The binder covers a patch of Lacertinae profilin where a few strands lie beside a helix. The strands offer aromatic, aliphatic and basic side chains, while the helix runs from a small, uncharged tip into a charged, mostly acidic stretch.

Target sequence: MNQTQSMLIDGLTRTKHVASAALIRIVDGNILATTPGFNIQSQALVFLQAFFKELLQVRRDGLYFKDRYYKCVRADDHSIYLKGKDNGVILAKTGTFIVVGTYAQGMYPSVCVEAVEKLADYFRAKGN

Starting nanobody: QVQLQESGGGLVQPGGSLRLSCAASGFTFSGAAMSWVRQAPGEGREWVSGIGAVFGDIDYADSVKGRFTIARDNVKNTLYLLMDSLKSDDTAVYYCAKGGRYANYLDIEKYDSWGQGTQVTVSS

Predicted starting complex, target first:
Amino acid sequence: MNQTQSMLIDGLTRTKHVASAALIRIVDGNILATTPGFNIQSQALVFLQAFFKELLQVRRDGLYFKDRYYKCVRADDHSIYLKGKDNGVILAKTGTFIVVGTYAQGMYPSVCVEAVEKLADYFRAKGN
Amino acid sequence: QVQLQESGGGLVQPGGSLRLSCAASGFTFSGAAMSWVRQAPGEGREWVSGIGAVFGDIDYADSVKGRFTIARDNVKNTLYLLMDSLKSDDTAVYYCAKGGRYANYLDIEKYDSWGQGTQVTVSS
Repeated sequence: MNQTQSMLIDGLTRTKHVASAALIRIVDGNILATTPGFNIQSQALVFLQAFFKELLQVRRDGLYFKDRYYKCVRADDHSIYLKGKDNGVILAKTGTFIVVGTYAQGMYPSVCVEAVEKLADYFRAKGN
Repeated sequence: QVQLQESGGGLVQPGGSLRLSCAASGFTFSGAAMSWVRQAPGEGREWVSGIGAVFGDIDYADSVKGRFTIARDNVKNTLYLLMDSLKSDDTAVYYCAKGGRYANYLDIEKYDSWGQGTQVTVSS
């Protein structure tokens, strides 16, 4: 596990509006870093398929994640934003990674989006 | 071209009410973070309230919470600030501002477009 990747992922929670986060490697779907207690190993393929195979379908119909339905509020080649009842999932794709961030009840989705997207921009600037 | 035009300011007695409007054009209104920011004479800019992009999440500065209400009308492309229980401390020029694509509305340094402002004066 890359120490820098772990520090960057854990750092997202310091915004107070990212409940959980993870870094997925696109080539094999492996979880390279995650915040404590956020276990998404079985769901990484769902996010990869959303970006690479099912983008229009996700935009139209939303997505199930951990047996909960999320409405899609944005989907394009780089970003998928998902809204549940009182929580949400923010995905940002780079050339190498998918950055995953969640927000929970009482958190501001816009702050979570900014944190996740800025980290994705950081990776893109590093050639990833 | 992005254009933001505020209106509805004026002179009001303490305890009174005003509604500010910001007519917006030149961008996808519902997809932008929008805020009200005010500036009193001789002071820095103070964030008042904002609505987040895409999700529409709302927050207020502690100094106005419970007295002010932000609203967005996506049919009319208009942002509103309903101000109740006005105090002399609310006297300022009120600006409508637009954030970037995914900037949060709390980050005033990331706003990319500003209106000309509308004066609100609360006289004792």

The nanobody meets this patch with CDR2 and CDR3, and both chains are numbered sequentially, without an antibody scheme. Every complex described here is a computed model, and every outcome is a prediction drawn from such models, not a measurement. Each step is made from, and compared with, the best design so far, called the reference.

Step 1 combines Y102R and N104W. Binder Y102 lies against target E117, and binder N104 touches and hydrogen-bonds to target E114. The variant is predicted to bind worse. It has no reliable placement on the target, so there are no new contacts to read, and the loss cannot be assigned to either substitution.

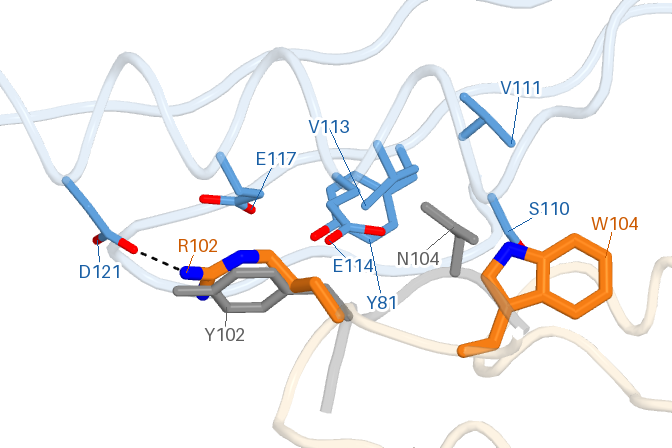
Y102R and N104W, with old side chains in gray, new ones in orange, and target residues including E114 and E117 in blue. In every panel, a dashed line is a polar contact in that particular model; the text goes by what most predictions agree on, which may be fewer bonds.

Step 2 is F55V. This CDR2 phenylalanine sits among target V73, Y81, K83, I90, Y103, P109 and V113. The predicted effect is strongly negative, and the model settles on no clear arrangement. Valine is probably too short to fill this largely hydrophobic pocket between strands and helix.

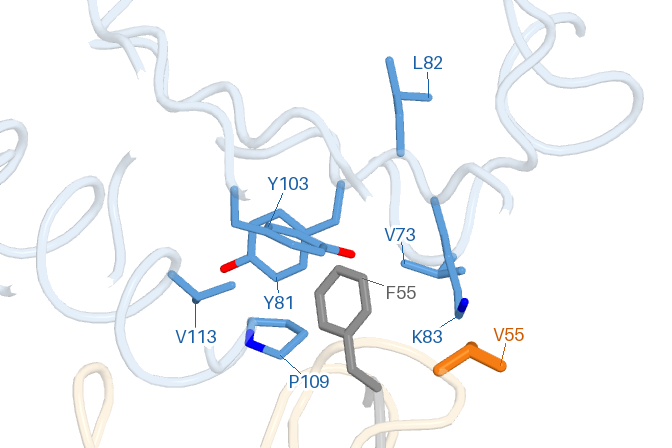
F55V among target V73, Y81, K83, Y103, P109 and V113.

In step 3, N104R replaces the asparagine that hydrogen-bonds to target E114. Predicted binding is worse, with no dependable complex. Although arginine could in principle pair with the glutamate, its length may be hard to accommodate here.

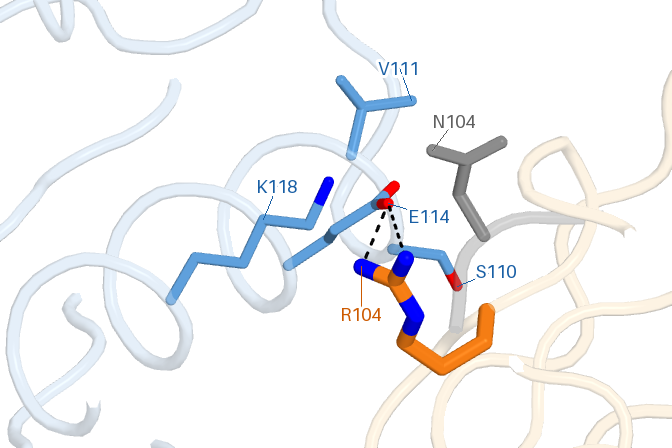
N104R beside target S110, V111, E114 and K118.

Step 4 pairs D57P with D107N. Binder D57 rests on target P109 and hydrogen-bonds to the backbone and side chain of target S110, while binder D107 sits near the like-charged target E114. The pair is predicted to bind far worse, and its position is uncertain. Proline cannot reproduce the aspartate's hydrogen bonds, a plausible cause, though neither substitution is tested alone.

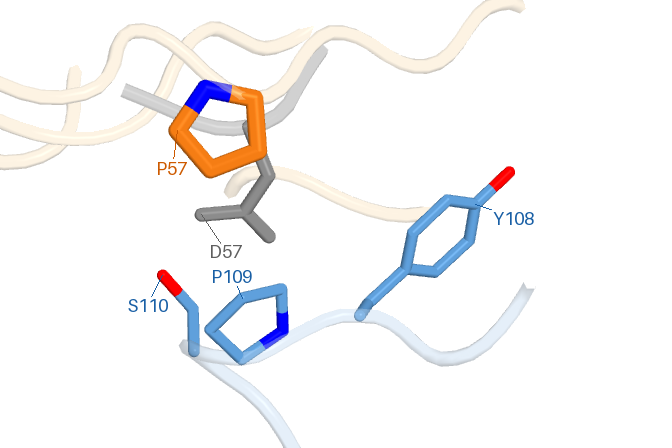
D57P, overlaid on the reference pose, with target Y108, P109 and S110.

Step 5 makes Y102K at the CDR3 tyrosine that leans on target E117. The predicted effect is positive, and this variant becomes the reference. The lysine keeps that contact and forms salt bridges with target E117 and D121, despite the nearby positive charge of target R124. Binder R101 also gains contact with target R74, a hydrogen bond to Y81 and a salt bridge with E117. Binder N104 loses its hydrogen bond, and binder K110 is no longer close to target K118. The benefit may come from charge pairing, from a better-seated R101, or from both.

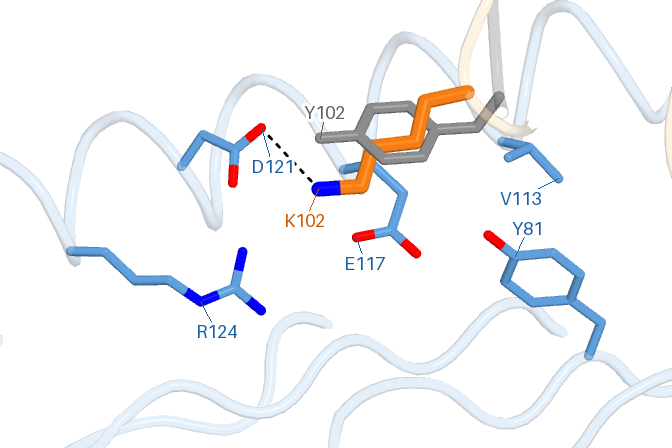
Y102K with target E117, D121 and R124.

Step 6 tries N104I, where the asparagine now nestles against target V111 and E114. This is predicted to bind far worse and yields no trustworthy complex. A branched, nonpolar side chain may fit poorly so close to the glutamate.

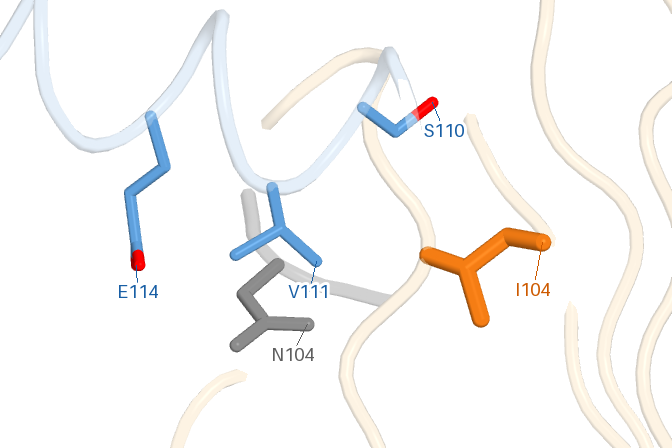
N104I, overlaid on the reference pose, with target S110, V111 and E114.

Step 7, K102T, exchanges the lysine that bridges target E117 and D121. Predicted binding is essentially unchanged, and the reference keeps lysine. Threonine touches target V113 and E117 without salt bridges. Those bridges therefore seem dispensable, and part of the gain in step 5 may have come from removing the bulky tyrosine.

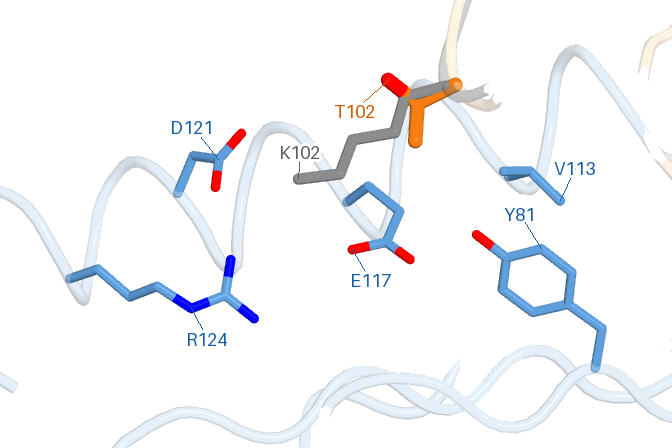
K102T with target V113, E117 and D121.

Step 8 brings together A53N and Y105V. Binder A53 only grazes target S110, while binder Y105 presses against it. The predicted effect is large and negative, leaving no clear binding geometry. Crowding at position 53 or loss of the ring at 105 could each be responsible.

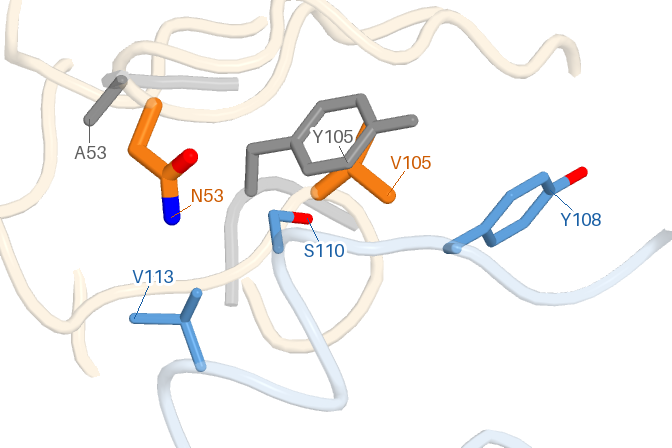
A53N and Y105V around target Y108, S110 and V113.

Step 9 is R101S. The arginine lies along target R74 despite their shared charge, hydrogen-bonds to target Y81 and pairs with target E117. With serine, the design is predicted to bind far worse. Serine hydrogen-bonds to R74 but gives up the other partners, and binder K102 loses its bridge to target D121. Binder N104 regains its hydrogen bond, but that apparently cannot replace a long side chain linking strands and helix.

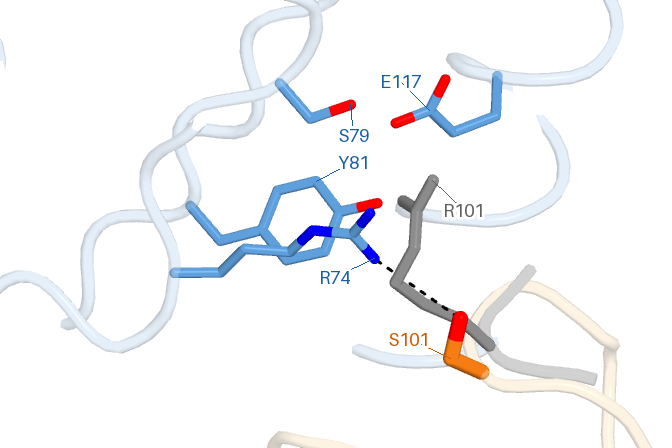
R101S with target R74, S79, Y81 and E117.

Step 10, K110D, reverses the charge of a binder lysine that now forms a salt bridge with target E114. The variant is predicted to bind better and takes over as the reference. The aspartate pairs with target K118, though it sits near the like-charged E114. Since one bridge is traded for another, the contacts do not clearly explain the gain.

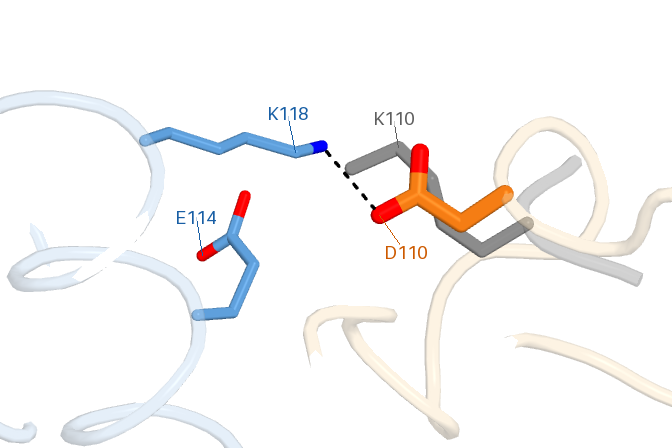
Binder K110D with target E114 and K118.

In step 11, D57Y replaces the aspartate that touches target P109 and hydrogen-bonds to target S110. Predicted binding is much worse, and no convincing complex emerges. A carboxylate suits the exposed backbone amides at the start of a helix, a role that a large aromatic ring probably cannot fill.

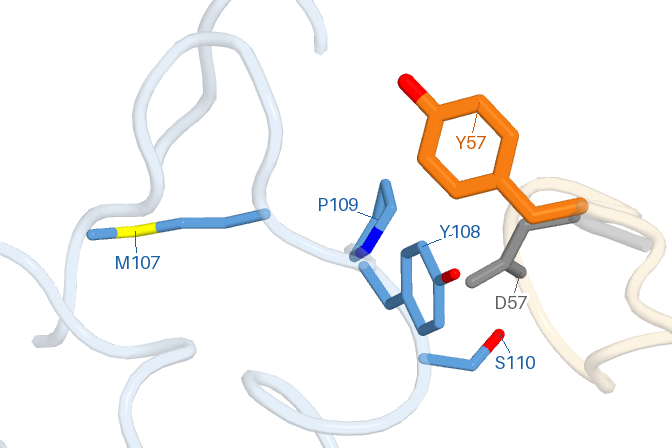
D57Y, overlaid on the reference pose, with target M107, Y108, P109 and S110.

Step 12 makes N104P at the contact with target V111 and E114. The predicted effect is strongly negative, with the binder's placement unresolved. Proline may distort the loop, but the losses with arginine and isoleucine suggest a wider preference for asparagine's compact, polar form.

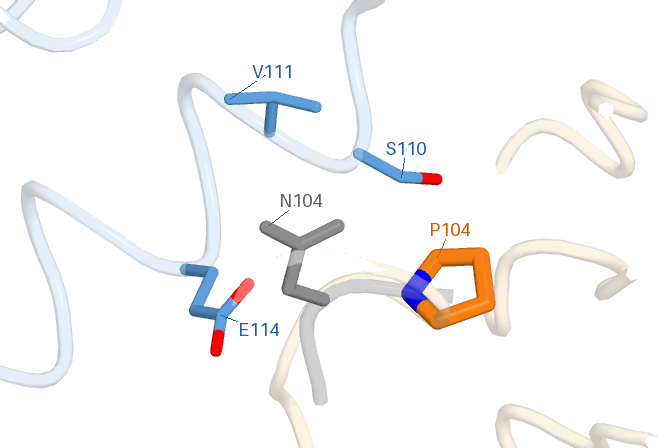
N104P beside target S110, V111 and E114.

Step 13 combines D57S and R101Q, changing the aspartate at target P109 and S110 and the arginine at target R74, Y81 and E117. This design is predicted to bind far worse and cannot be placed reliably. Both replacements are polar, so polarity alone seems insufficient at one or both positions.

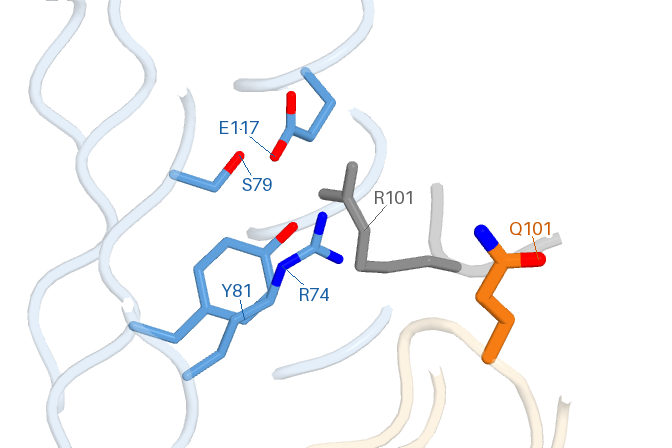
R101Q with target R74, S79, Y81 and E117.

Step 14 joins D59Q with R101G. Binder D59 touches and hydrogen-bonds to target Y108, and binder R101 spans target R74, Y81 and E117. A large negative effect is predicted. Glutamine preserves the Y108 contacts, whereas glycine merely brushes target V113. Binder V54 also loses target V73, and binder F55 loses target K83. Given step 9, the missing arginine is the likelier cause.

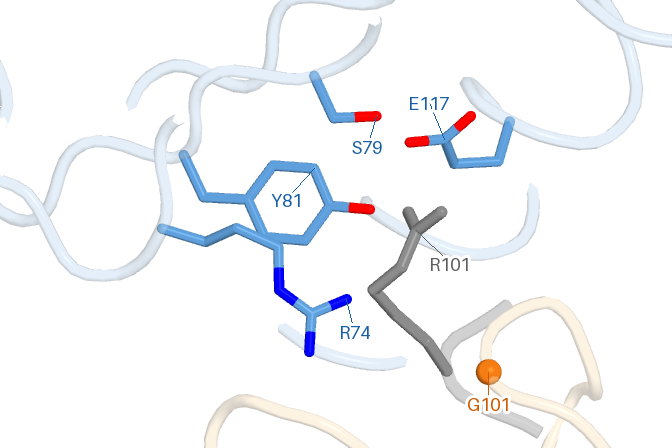
R101G with target R74, S79, Y81 and E117.

Step 15 pairs Y105F with E109S. Binder Y105 rests on target S110, and binder E109 has no consistent partner on the target. The predicted effect is positive, and both substitutions enter the reference. Phenylalanine contacts target Y108, S110 and V111, while the new serine makes no stable contact. Binder D57 gains contact with target Y108, and binder F55 loses target K83. Dropping the hydroxyl may let the ring settle more closely, although a contribution from E109S cannot be excluded.

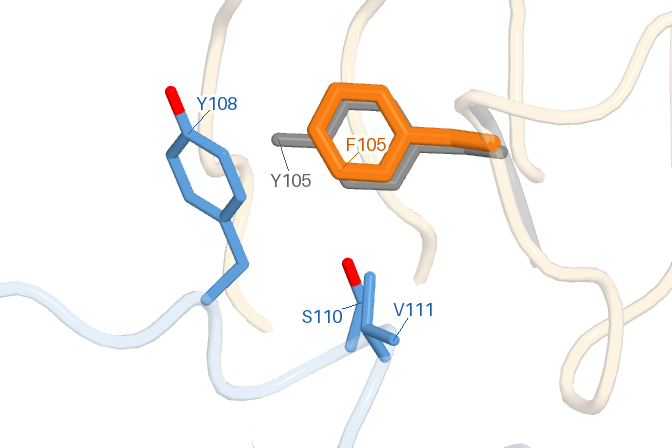
Y105F with target Y108, S110 and V111.

The best design overall carries Y102K, Y105F, E109S and K110D. It is predicted to bind far better than the start, and its interface is modelled with confidence.

Final sequence: QVQLQESGGGLVQPGGSLRLSCAASGFTFSGAAMSWVRQAPGEGREWVSGIGAVFGDIDYADSVKGRFTIARDNVKNTLYLLMDSLKSDDTAVYYCAKGGRKANFLDISDYDSWGQGTQVTVSS

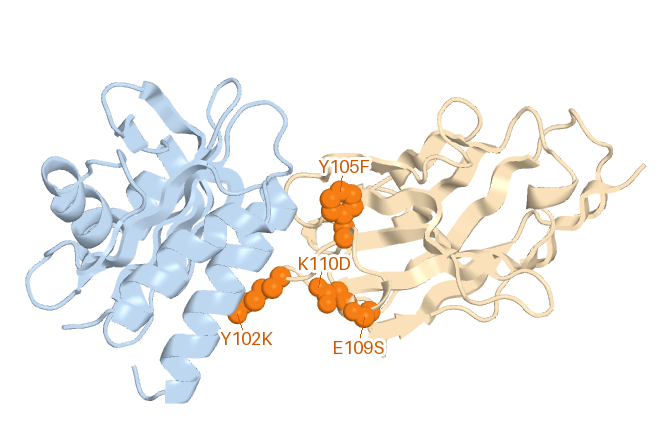
The final complex, with the target in pale blue, the binder in pale orange, and side chains that differ from the start as orange spheres.

Against this surface, the predictions favor a binder built on F55, D57 and R101. These supply an aromatic ring for the pocket around target Y81 and V113, a short carboxylate for the helix tip at target S110, and a long positive side chain reaching target Y81 and E117.

Around them, the models prefer asparagine at binder position 104, lysine or threonine over tyrosine at 102, and probably phenylalanine at 105. Aspartate is favored over lysine at binder position 110, although its bridge to target K118 is absent from the final model. The changes to avoid are shrinking F55 or R101, putting a bulky ring in place of D57, and introducing a long, branched or rigid residue at N104.